Any binder to this face of RsfS, a ribosomal silencing factor from Gammaproteobacteria, had to cover aromatic and aliphatic side chains while accommodating the acidic groups beside them. The binder here was a nanobody, numbered sequentially rather than by an antibody scheme. All structures and binding outcomes were computer predictions, and none was measured.

Target sequence: MNSYLRTANNPASHVIETLNDLKAQDVRTLDVSQQSSFTDFMVISTGSSTRHVSAIVDAIVLSAKHRGARVLGVEGQKAAEWVLIDLGDVVVHVMQRTAREFYDLERLWGMGANQQQAV

Starting nanobody: QVQLVESGGGLVQAGGSLRLSCGASGTSSSINIMGWYRQASGKQRELVASIILSILPYYADSVKGRFTISRDNAKNTVYLQMNSLKPEDTAVYYCKASGSSGGSHFEYWGQGTQVTVSS

Predicted structure:
Amino acid sequence: MNSYLRTANNPASHVIETLNDLKAQDVRTLDVSQQSSFTDFMVISTGSSTRHVSAIVDAIVLSAKHRGARVLGVEGQKAAEWVLIDLGDVVVHVMQRTAREFYDLERLWGMGANQQQAV
Amino acid sequence: QVQLVESGGGLVQAGGSLRLSCGASGTSSSINIMGWYRQASGKQRELVASIILSILPYYADSVKGRFTISRDNAKNTVYLQMNSLKPEDTAVYYCKASGSSGGSHFEYWGQGTQVTVSS
């Protein structure tokens, strides 16, 4: 099995490219399709300031609109400490470091950082 | 300070439904996550469901497909629709709200509402 099929159909790829272009920190992609009926992928990233978070969010929204994709919701923009962008198959978190460390979303969703295995 | 008021608990037969509500009032701090925990007699409090802003829900495996969480951000109110209830769902259900204000993080708990599911 080669990774081409998974990578080529990854709906998060444009989001990841945008995050990298804007120098977002600690970009993580989680496949939550087995844990959630709401979305398939969760992309978590860190912005260094309110301005940086806002710029990342604006770029993701503009990129989605340019591709003809729907932006189903954006919340948290006013404080820009934790902004959530609903793109349907992908939910994007853009967070300042303090919010990311406090809430620890990777642990909550039980993905790559703390997989439970038989003891 | 945030005050959380739960409602909607009660006694129901197995297979029945209940809808819990929790309203948050008080300070204008940003509430990022609202959710429901439960504690059965003699057991530790466990997460049942949570929702980030009004967009991203999370469910414990034991309630997936039976419970639905939703949130009205304008009212700062979270709801838990509980269907196909089982005796194992019997517990005190607690509302939790967490968020931030000026870089400081907070968590508040409600007083709890009893849910009893008879066999």

In the starting model, CDR1 lay against target W82 and Y103, CDR2 spanned target F38, E75, L84, L108 and W109, and CDR3 reached target E81, F102 and Y103. Each candidate was built on, and compared with, the best design so far, the incumbent.

L53R, in CDR2, came out ahead in the prediction. Arginine lay against target E75 as leucine had, while binder L56 lost target L84. A positive side chain plausibly suited the acidic neighbor better, although no salt bridge appeared. This candidate became the incumbent.

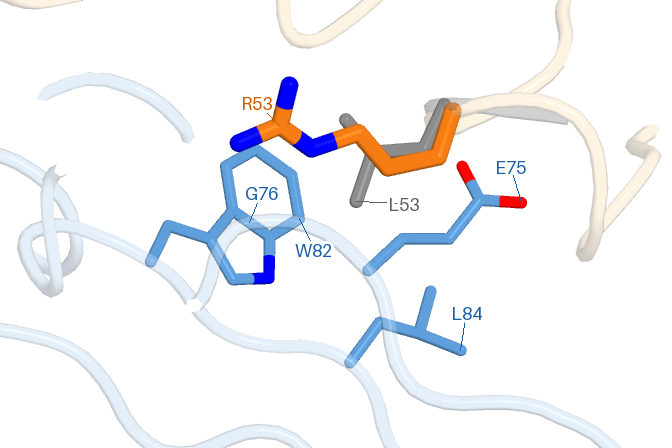
L53R beside target E75, W82 and L84, with the old side chain gray, the new one orange and target residues blue. Here and below, any dashes link polar atoms that lie close in one sampled model; a bond that most other predictions lack is treated as absent in the text.

S98W, in CDR3, was expected to be a much weaker binder and was dropped. Serine had only grazed target Y103, whereas tryptophan pressed against both F102 and Y103. Binder R53 gained a hydrogen bond to the target W82 backbone, but binder Y58 lost target L108, suggesting that the bulky ring disturbed the fit elsewhere.

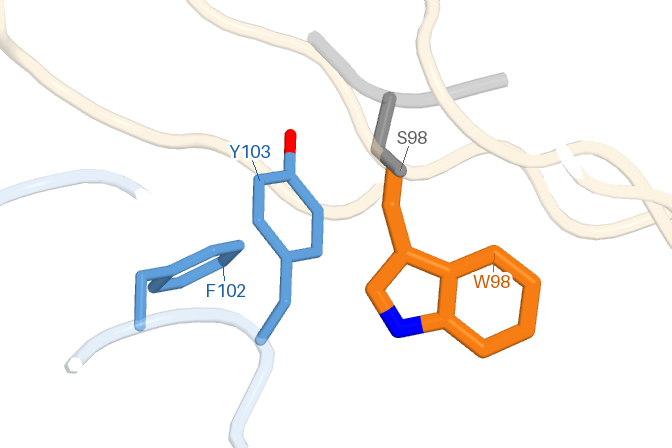
S98W with target F102 and Y103.

G103H, also in CDR3, left predicted binding about the same and was not kept. Glycine had brushed target E81 and T98, and histidine merely brushed Q96 and T98. The bond from binder R53 to the target W82 backbone appeared again, without evident benefit.

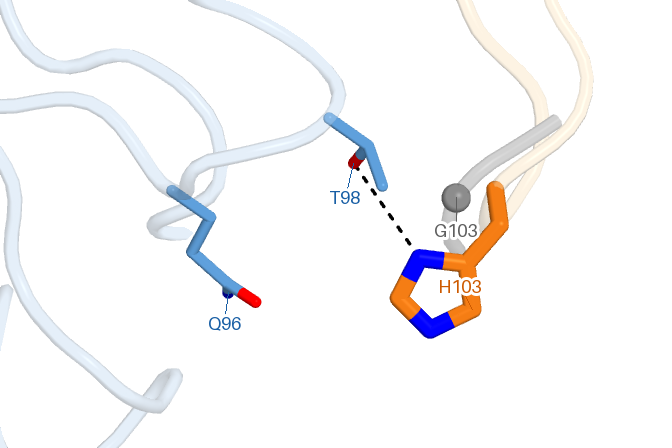
G103H near target Q96 and T98.

The calculation favored S98Q, which was carried forward. Glutamine rested on target F102 and Y103, and binder R53 and S100 gained hydrogen bonds to the target W82 backbone and Y103, respectively. Binder S54 and N73 lost theirs to target E75. A slender, neutral side chain seemed able to reach the aromatic pair without tryptophan's crowding.

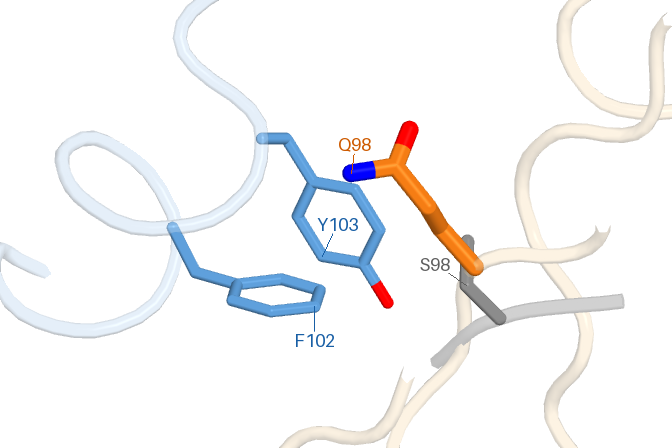
S98Q with target F102 and Y103.

Predicted binding was much weaker with Y58Q in CDR2, so tyrosine stayed. Its ring had covered target L108 and W109. Glutamine still met W109 but exchanged the L108 packing for a hydrogen bond to that residue's backbone, apparently a poor substitute on a hydrophobic patch.

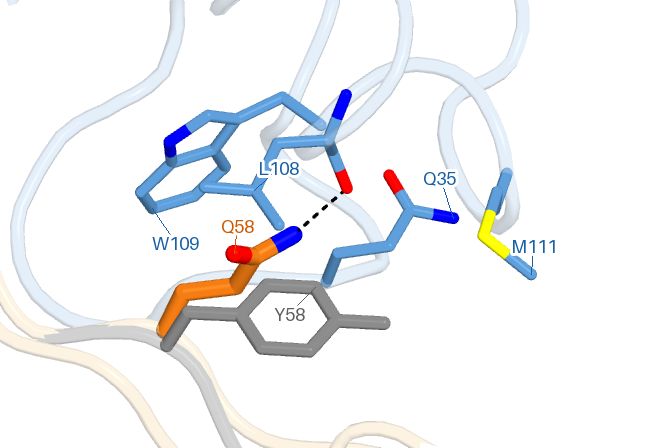
Y58Q among target Q35, L108, W109 and M111.

P57T, next door, was expected to hurt and was set aside. Proline had leaned on target F38; threonine gave that up and formed a backbone hydrogen bond to target S36. Binder L56 also slipped off target W109, so the loop may have shifted.

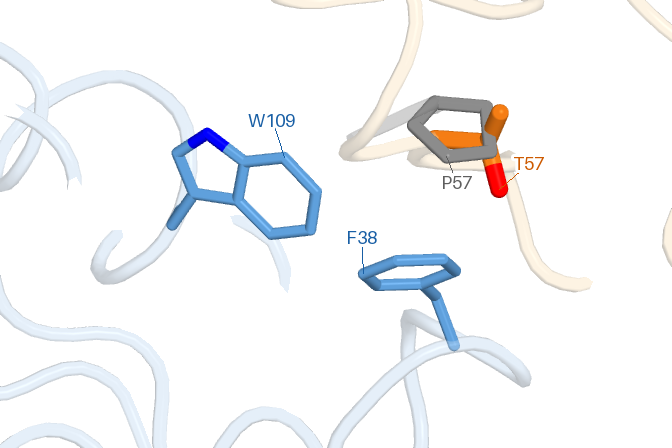
P57T near target F38 and W109.

P57F also came out behind in the prediction. Phenylalanine preserved the contact with target F38, while binder I52 traded target L105 for W109. Touching F38 was evidently insufficient, and proline, which was retained, perhaps mattered for its restraint on the backbone.

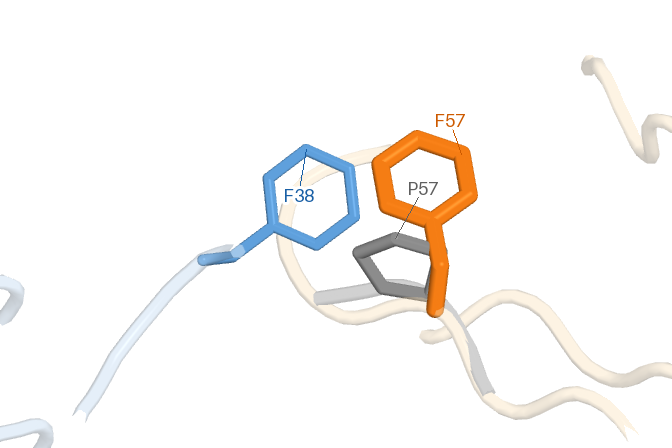
P57F beside target F38.

Y58K was expected to be a far weaker binder and was rejected. Lysine kept tyrosine's contact with target W109 but not L108, and binder L47 and I52 lost target L108 and L105, respectively. As with glutamine, a flexible polar chain seemed unable to replace the broad ring.

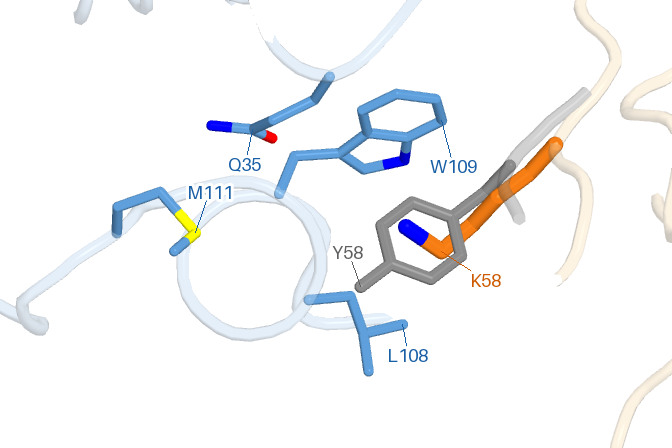
Y58K among target Q35, L108, W109 and M111.

I55G, in CDR2, was strongly disfavored by the calculation and discarded. Isoleucine had sat against target E75 and L84, whereas glycine held no lasting contact. A new salt bridge from binder R53 to target E75 did not compensate. Removing the side chain probably left a gap and loosened the loop.

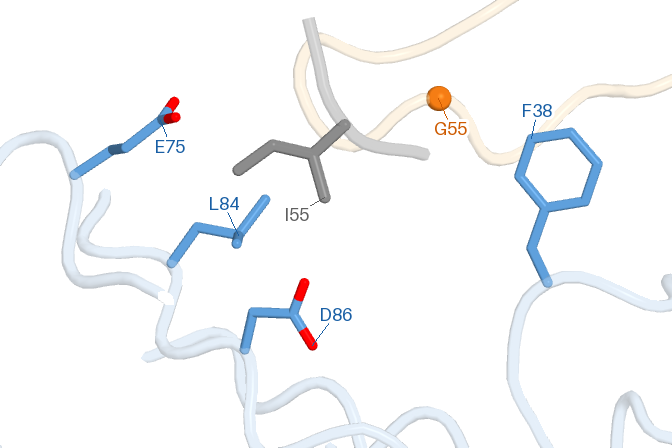
I55G with target F38, E75, L84 and D86.

With I33F, in CDR1, predicted binding was weaker, and the incumbent stood. Isoleucine had spanned target W82 and Y103, but phenylalanine met only Y103. The rigid ring may have been unable to settle against both.

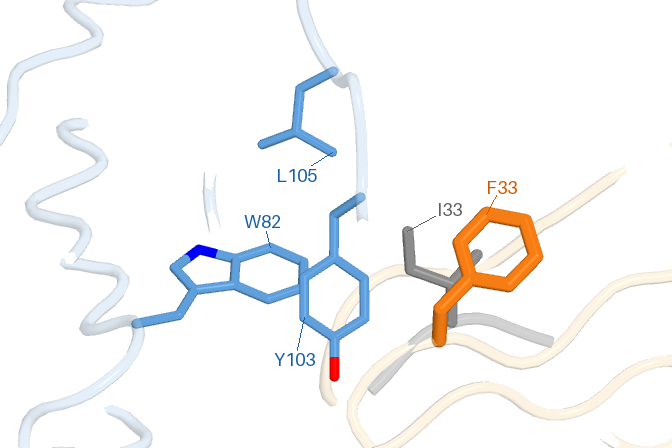
I33F near target W82, Y103 and L105.

Q98V fell behind in the prediction and was dropped. Valine, like glutamine, touched target F102 and Y103. Binder S54 and N73 regained their bonds to target E75, but binder L47 and I52 lost target L108 and L105, and binder S100 lost its backbone bond to target Y103. The shorter, branched side chain possibly shifted how the nanobody sat.

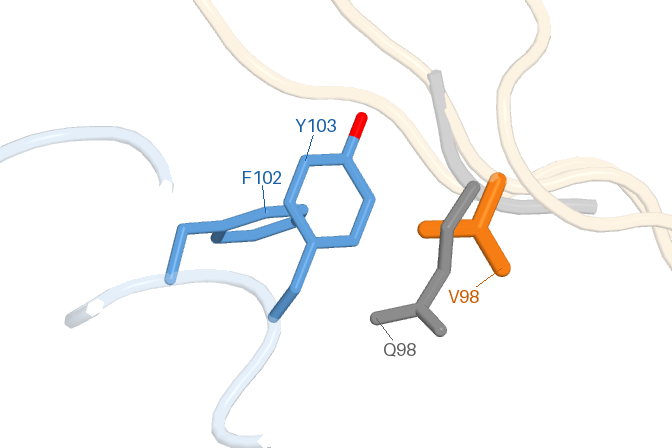
Q98V with target F102 and Y103.

I55L was expected to be a stronger binder and became the incumbent. Leucine kept isoleucine's contact with target L84 and exchanged E75 for F38, although binder L56 lost target W109. Moving the branch point apparently gave this hydrophobic side chain a better-matched neighbor.

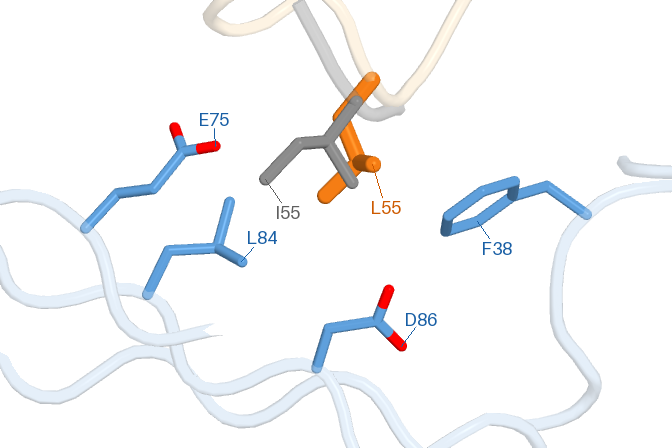
I55L with target F38, E75, L84 and D86.

I33M made no appreciable difference to the prediction and was not adopted. Methionine retained isoleucine's contacts with target W82 and Y103 and added L105, while binder L47 lost target L108. The gain and loss may have cancelled.

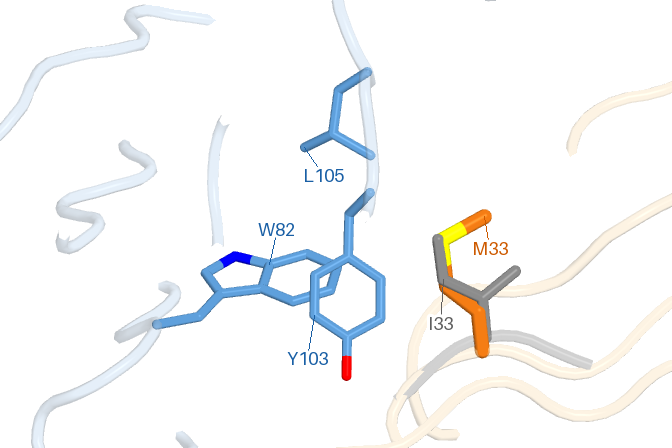
I33M near target W82, Y103 and L105.

The calculation strongly disfavored I33Y, so isoleucine remained. Like phenylalanine, tyrosine held target Y103 and lost W82, again suggesting that a ring fitted poorly. The contacts did not explain why tyrosine fared so much worse.

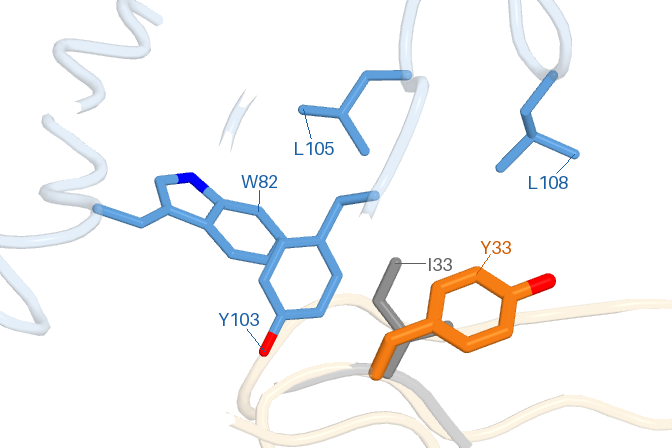
I33Y among target W82, Y103, L105 and L108.

Q98E was expected to hurt badly and was discarded. Glutamate only skimmed target F102 and Y103, where glutamine had rested, and binder S100 and H105 each lost a hydrogen bond, to target Y103 and T98 respectively. With size nearly unchanged, the likely cause was the cost of placing a negative charge against aromatic rings.

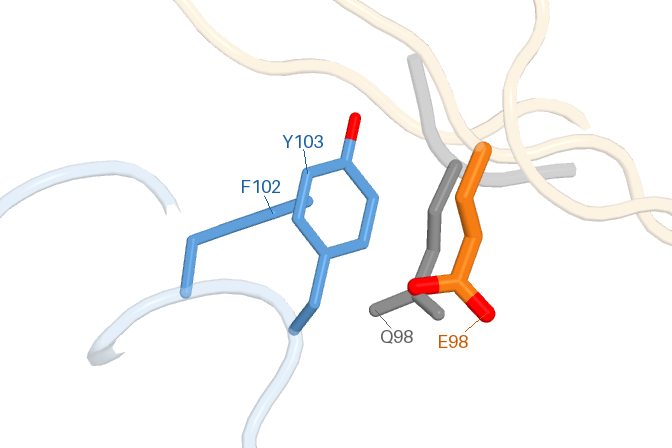
Q98E with target F102 and Y103.

S100Y, in CDR3, weakened predicted binding and was set aside. The serine residue had made two hydrogen bonds to target Y103; tyrosine lay against target E81 instead. Binder G103 lost its bond to E81, and binder H105 moved from target T98 toward E81 and Y103, suggesting that the ring rearranged the loop.

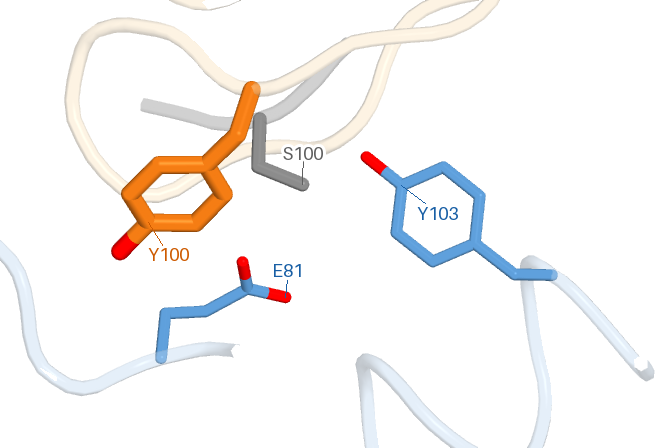
S100Y with target E81 and Y103.

F106V, further along CDR3, came out behind in the prediction and was not kept. Both side chains only grazed target F102, so direct contacts explained little. Binder S100 lost its backbone bond to target Y103, hinting that phenylalanine supported the loop.

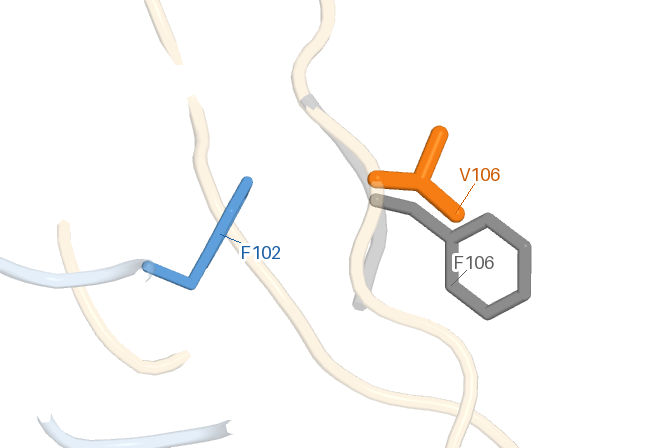
F106V near target F102.

L55R was about level with the incumbent in the prediction, and leucine stayed. Arginine gave up target F38 and L84, lay along E75 and formed salt bridges with E75 and D86. Charge pairing apparently made up for the lost hydrophobic packing without surpassing it.

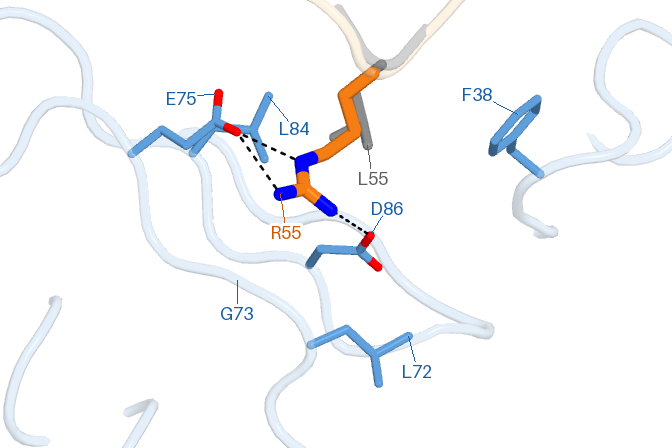
L55R among target F38, E75, L84 and D86.

The best design overall carried L53R/I55L/S98Q. It was expected to be a much stronger binder than the starting nanobody, and its interface was modelled with confidence.

Final nanobody: QVQLVESGGGLVQAGGSLRLSCGASGTSSSINIMGWYRQASGKQRELVASIIRSLLPYYADSVKGRFTISRDNAKNTVYLQMNSLKPEDTAVYYCKAQGSSGGSHFEYWGQGTQVTVSS

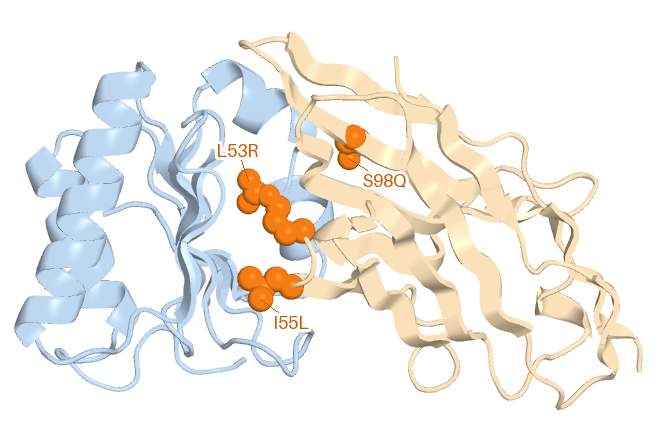
The final complex, with the target pale blue, the binder pale orange and the side chains of L53R/I55L/S98Q as orange spheres.

Taken together, the predictions favored close-fitting coverage of the target's hydrophobic patches. In binder CDR2, that meant tyrosine at 58 over target L108 and W109, proline at 57, leucine at 55 against target F38 and L84, and arginine at 53 beside target E75. Arginine at 55 did about as well by pairing with the nearby acids. Binder position 33 suited isoleucine or methionine, spanning target W82 and Y103. In CDR3, the calculation preferred neutral glutamine at 98 on target F102 and Y103, a small hydrogen-bonding serine at 100, and phenylalanine at 106. It disfavored aromatic rings at binder positions 33, 57, 98 and 100, a negative charge at 98, flexible polar replacements at 58, and removal of the side chain at 55.